The target is a DUF3848 domain-containing protein from Roseburia inulinivorans.

Target sequence: MVELYEKIKDCCELELTRRDHQLVKNVKQLIPDIMEFTNMILEPSNFDCDTDMYDTLKAHHMGIIQDLMDGMDNQDEVLVMDSLYGGLLEFISLFLEESE

Starting antibody Fv, numbered sequentially along each chain: VH: QVQLVESGGGVVQPGRSLRLSCAASGFTISDYGMHWVRQAPGKGLEWVALITSIDDDQYYSDSVKGRFTISRDNSKNTLYLQLKSLRPDDTAVYYCVGTKYDDEGGVEDHWGQGTLVTVSS VL: DIQMTQSPSSLSASIGDRVTITCRASRHVYAGVNWYQHKPGRAPKLLIYEASKLHAGVPSRFSGSGSGTDFTFTISSLQPEDFATYYCQQDVYGPHAFGGGTKVDIK

All structures and binding outcomes here are computed predictions, with no assay behind them.

The first round makes the heavy-chain swap Y59L, and predicted binding is stronger. In CDR-H2, tyrosine lies against target H21 and hydrogen-bonds to its backbone; leucine keeps only the packing. Heavy-chain T52 loses touch with H21, but light-chain H96 settles against it, heavy-chain D57 gains a hydrogen bond to target Q22, and light-chain D91 gains one to the backbone of target R19. The smaller side chain may let its neighbours fit more closely. This design becomes the template.

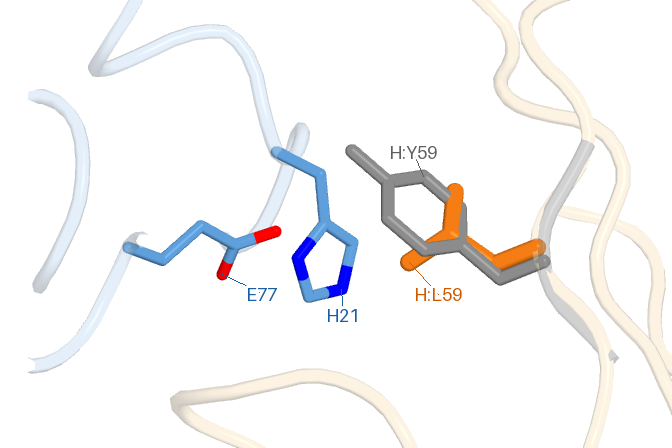
Heavy-chain Y59L near target H21 and E77, with the old side chain gray, the new one orange and target residues blue. In every panel, a dashed line is a polar contact in that particular model; the description keeps to bonds found in a majority of the models.

Round 2 combines heavy-chain D57K with light-chain E50N/Y93F and is predicted to bind more weakly. Lysine gives up the aspartate's salt bridge to target K25 and hydrogen bond to Q22, turning instead to E77 and the H21 backbone. In CDR-L2, N50 reduces a salt bridge with target R19 to a hydrogen bond, while in CDR-L3, F93 covers target E77, V78 and M81 as tyrosine does. The lost charge pairs are the likelier cost, and the template stands.

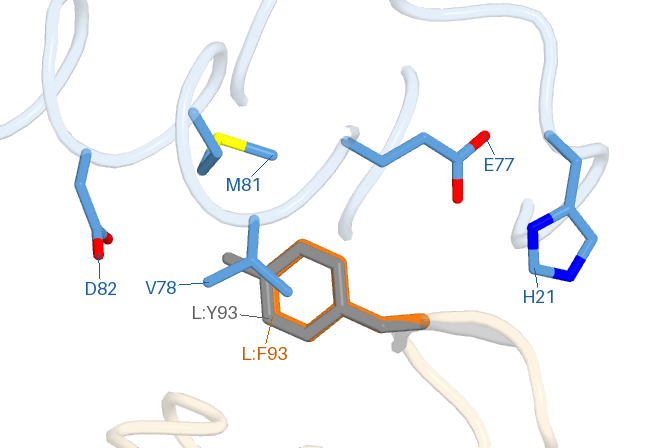
Light-chain Y93F with target H21, E77, V78, M81 and D82.

Heavy-chain L59S and light-chain G32P, in round 3, are predicted to impair binding severely. No reliable pose emerges, so the new contacts are unknown. Serine offers little to replace leucine against target H21, and proline may strain CDR-L1 where glycine skims target R19. Neither is kept.

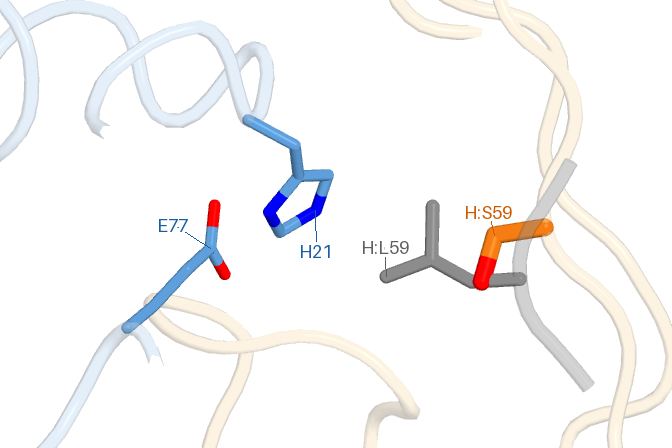
Heavy-chain L59S near target H21 and E77.

Round 4 pairs light-chain G32P with heavy-chain S53D/I54Y, and predicted binding is much weaker. Proline reaches target L16 and R19, but Y54, though still against target Q22, loses the isoleucine's backbone hydrogen bond to it and its packing with D20. Heavy-chain D53 only grazes that acidic residue. The contacts gained in round 1 also vanish, suggesting a poorer fit along the target's R19–Q22 loop, and the swaps are dropped.

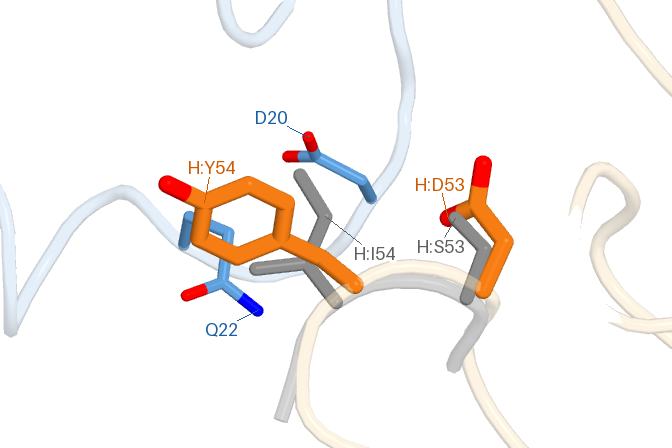
Heavy-chain S53D/I54Y beside target D20 and Q22.

In round 5, heavy-chain E108D with light-chain K53R/G94A is predicted to stabilize the complex. The first two positions have no lasting contact with the target before or after. Light-chain G94 brushes target H21 and E77, and alanine brushes only H21. The contacts do not explain the gain, and all three swaps enter the template together.

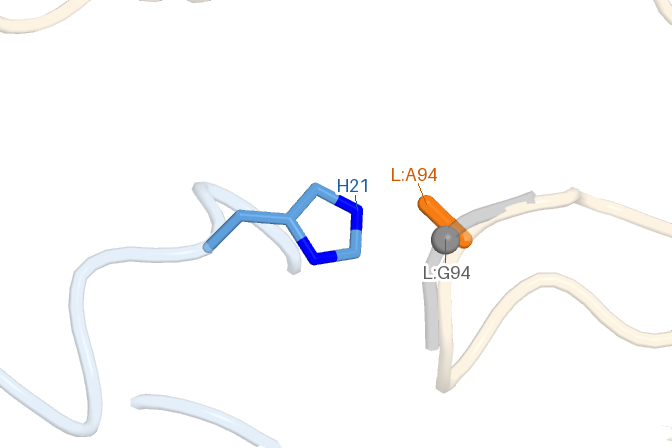
Light-chain G94A beside target H21.

Round 6 tries light-chain R27T/Y93S, which is predicted to bind far worse and cannot be placed with confidence. Threonine cannot reproduce the salt bridge from R27 in CDR-L1 to target D82, and serine lacks the ring that covers target E77, V78 and M81. The binder probably loses much of its hold on that helix, so the template is retained.

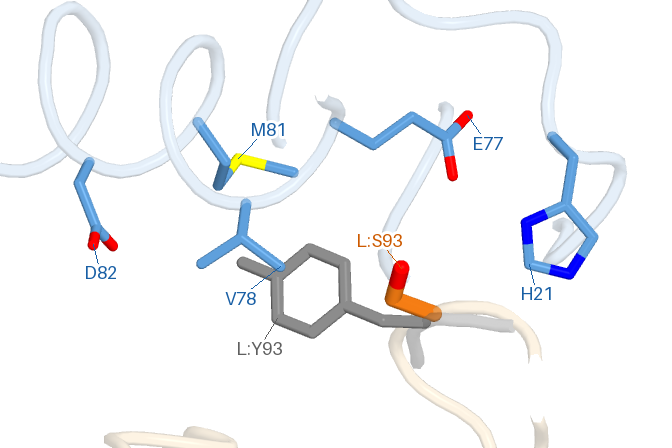
Light-chain Y93S, laid onto the template's pose, with target H21, E77, V78, M81 and D82.

Heavy-chain D57N joins light-chain Y93F in round 7, and the pair is predicted to destabilize the complex. Phenylalanine again preserves the tyrosine's contacts. Asparagine, similar in shape to aspartate but uncharged, loses the links to target Q22 and K25 and merely brushes H21. As in round 2, this points to the acid at heavy-chain 57, although a cost from Y93F cannot be excluded. Both are set aside.

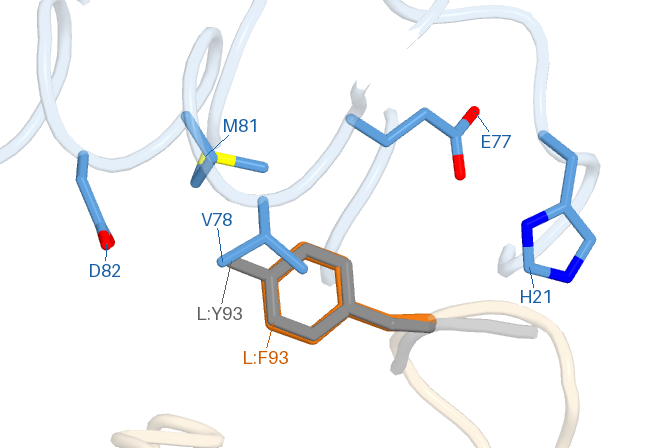
Light-chain Y93F among target H21, E77, V78, M81 and D82.

With heavy-chain S53I/D109T, round 8 is predicted to bind more tightly. Serine makes no steady contact, whereas I53 rests against target D20 and forms a backbone hydrogen bond to it. Heavy-chain T52 also meets D20, and I54 trades its packing there for a backbone hydrogen bond. Position 109 stays clear of the target. A better-seated CDR-H2 is a plausible cause, though the swaps are not tested apart, and both join the template.

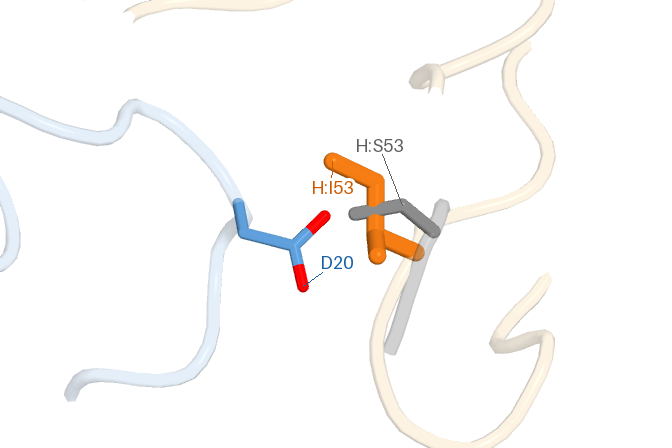
Heavy-chain S53I beside target D20.

Round 9 introduces heavy-chain D55N and light-chain R27Q. Predicted binding is far weaker, with no dependable pose. In the template, D55 pairs with target K25 and R27 with target D82. Neutral amides can hydrogen-bond but cannot form these salt bridges, which suggests that at least one charge matters greatly. The template keeps both charges.

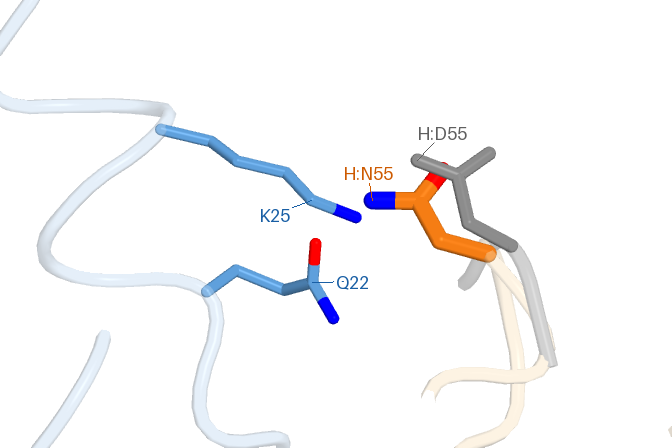
Heavy-chain D55N, laid onto the template's pose, near target Q22 and K25.

Heavy-chain Y101R/D102K, in round 10, leaves predicted binding about the same. In CDR-H3, Y101 lies against target R18 and R19; arginine keeps the R19 contact despite bringing like charges together. D102 only skims target T17 and R18, and lysine makes no lasting contact. Packing by the long arginine may offset the repulsion. The template does not change.

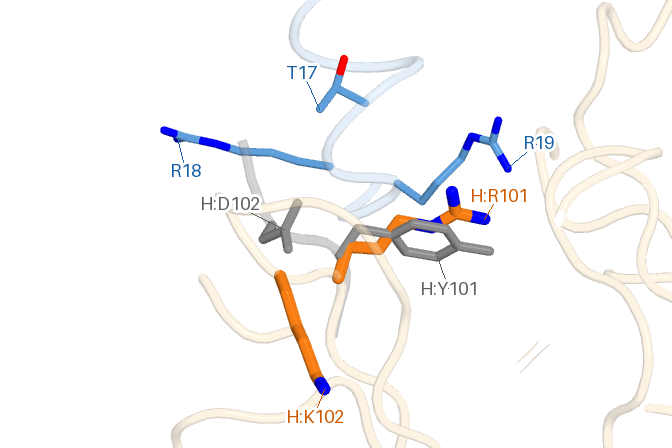
Heavy-chain Y101R/D102K with target T17, R18 and R19.

Round 11 tests heavy-chain I54H/D102W with light-chain D91Q and is predicted to bind much more weakly. Histidine touches target D20 and Q22 and hydrogen-bonds to D20, but the isoleucine's backbone bonds disappear, as do the D20 contacts of heavy-chain T52 and I53. Q91 forfeits the salt bridge to target R19, and W102 hardly reaches target T17. Either the disturbed CDR-H2 or the missing acid could account for the decline, and nothing is carried forward.

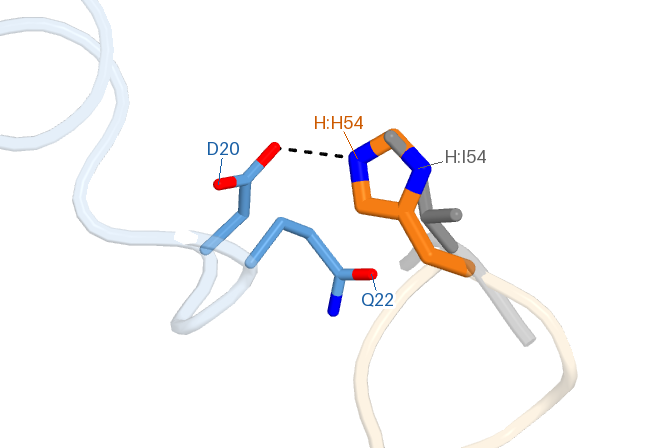
Heavy-chain I54H beside target D20 and Q22.

For light-chain D91Y/V92Y in round 12, predicted binding is far weaker and no trustworthy pose is found. The acid paired with target R19 is again removed. V92 sits just within reach of target L16, R19, H21 and E77, so adjacent tyrosines may also crowd the site. The swaps are discarded.

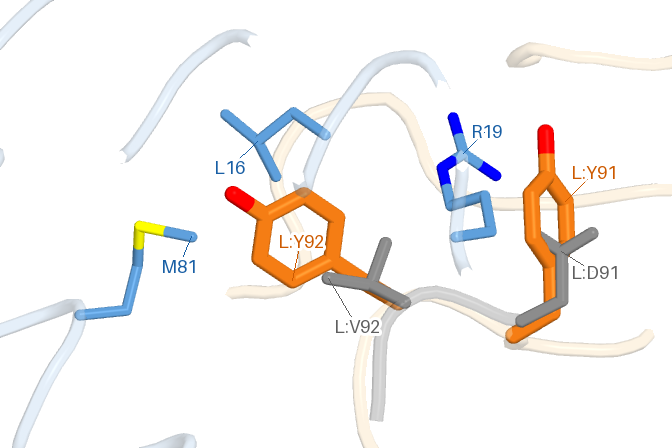
Light-chain D91Y/V92Y, laid onto the template's pose, with target L16, R19 and M81.

Round 13 makes light-chain R27E/V92Q/Y93R, which is predicted to destabilize the complex greatly and leaves its geometry uncertain. On the template's pose, glutamate would face the like charge of target D82, arginine would replace the ring over target V78 and M81, and glutamine would add polarity near target L16. Any of these could be costly, and the template stays.

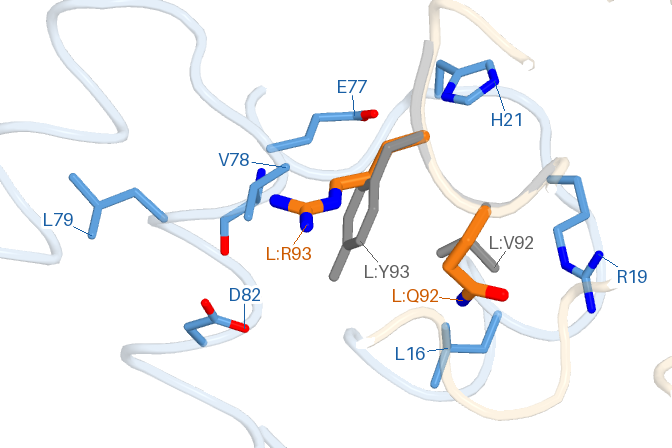
Light-chain V92Q/Y93R, laid onto the template's pose, with target L16, R19, H21, E77, V78, L79 and D82.

In round 14, heavy-chain Y101G with light-chain V92I is predicted to bind much worse. Isoleucine makes fuller contact with target L16 and R19 than valine does, but glycine gives up the tyrosine's packing against target R18 and R19. Since arginine is tolerated at heavy-chain 101, the likely problem is lost bulk or a looser loop. Neither swap is adopted.

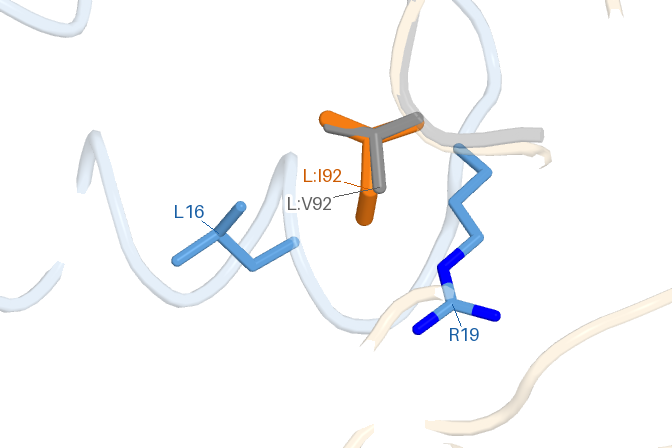
Light-chain V92I beside target L16 and R19.

Heavy-chain I53Y/D57L/D103W follows in round 15 and is predicted to impair binding sharply. Y53 loses the isoleucine's hold on target D20, and neighbouring I54 loses its backbone hydrogen bonds. L57 leans on target H21 instead of bonding to Q22 and K25, while W103 gives up a salt bridge to target R18 without a steady replacement. Hydrophobic bulk appears a poor substitute for these polar links, and the template holds.

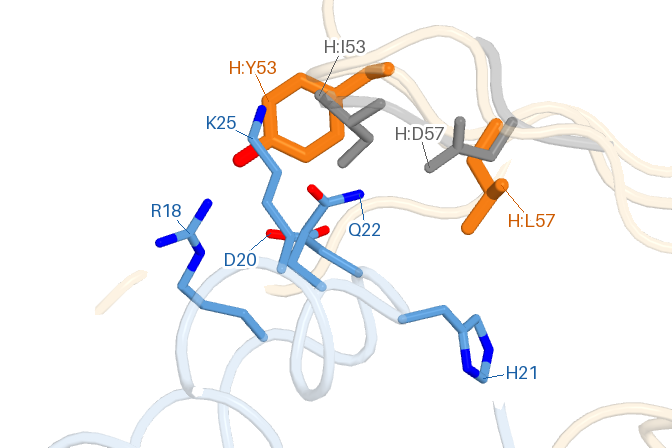
Heavy-chain I53Y/D57L with target R18, D20, H21, Q22 and K25.

Round 16 makes heavy-chain Y101F alone, and predicted binding is essentially unchanged. Phenylalanine lies against target R18 and R19 just as tyrosine does, so the hydroxyl seems dispensable. With nothing gained, the template keeps tyrosine.

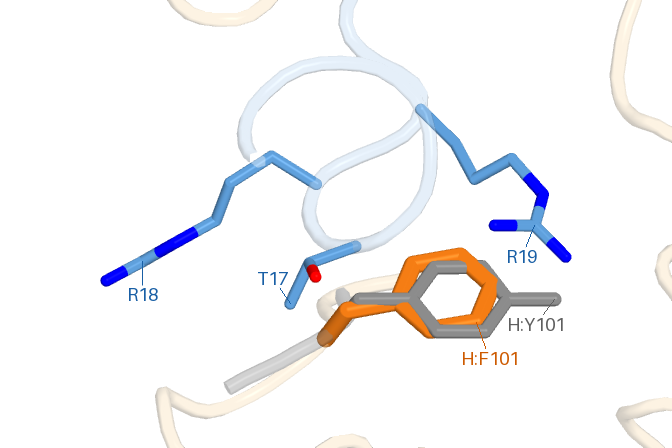
Heavy-chain Y101F with target T17, R18 and R19.

Round 17 combines heavy-chain I53S/I54E with light-chain H96E and is predicted to bind worse. E96 retains the histidine's hydrogen bond and packing with target H21. However, S53 and E54 no longer engage target D20 or Q22, and heavy-chain T52 also leaves D20. New contacts to H21 from heavy-chain L50 and the backbone of light-chain V92 apparently fail to compensate, and the swaps are not kept.

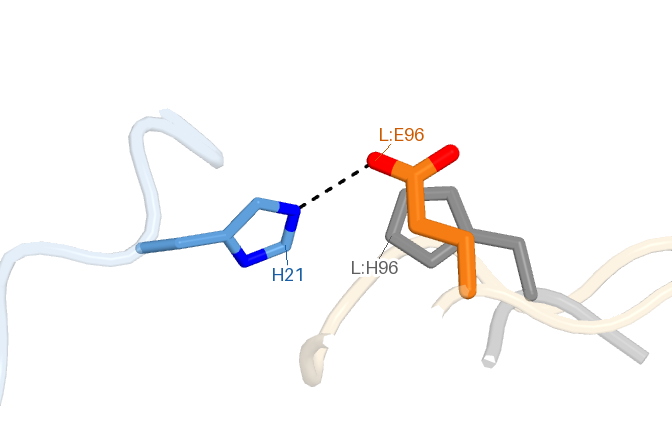
Light-chain H96E beside target H21.

The best design is therefore the template from round 8, carrying heavy-chain S53I/Y59L/E108D/D109T and light-chain K53R/G94A. It is predicted to bind far more tightly than the starting antibody, with a confidently modelled interface.

Final sequence: VH: QVQLVESGGGVVQPGRSLRLSCAASGFTISDYGMHWVRQAPGKGLEWVALITIIDDDQLYSDSVKGRFTISRDNSKNTLYLQLKSLRPDDTAVYYCVGTKYDDEGGVDTHWGQGTLVTVSS VL: DIQMTQSPSSLSASIGDRVTITCRASRHVYAGVNWYQHKPGRAPKLLIYEASRLHAGVPSRFSGSGSGTDFTFTISSLQPEDFATYYCQQDVYAPHAFGGGTKVDIK

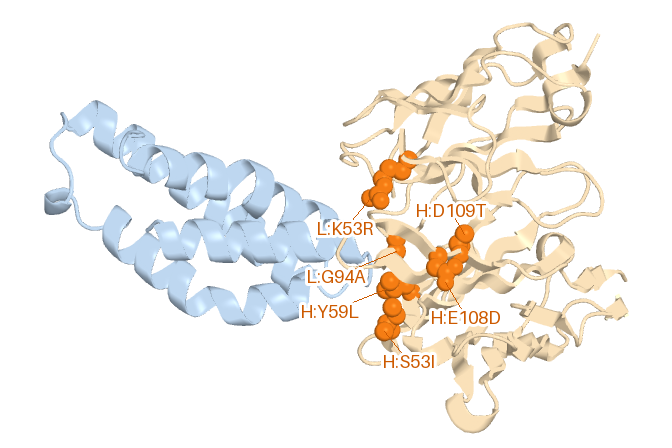
The final complex, with the target pale blue, the binder pale orange and side chains that differ from the start as orange spheres.

Against this target, the predictions favor a binder that matches its charges: acids at heavy-chain 55 and 57 for target K25, at heavy-chain 103 for R18, and at light-chain 50 and 91 for R19, with arginine at light-chain 27 for D82. Along the target's D20–Q22 stretch, they favor isoleucines at heavy-chain 53 and 54, whose backbones form hydrogen bonds, and leucine at heavy-chain 59 beside H21, which light-chain H96 also holds. Aromatic rings suit light-chain 93, over target V78 and M81, and the untested light-chain Y30 covers L16, M81 and Y85. Heavy-chain 101 appears to need a large side chain, whether tyrosine, phenylalanine or arginine.

The predictions disfavor neutralizing or reversing the paired charges, shrinking heavy-chain 101 or light-chain 93, putting aromatic bulk at heavy-chain 53 and 54 or light-chain 91 and 92, and placing proline at light-chain 32. These cautions come from combined swaps, so each position's share remains an inference.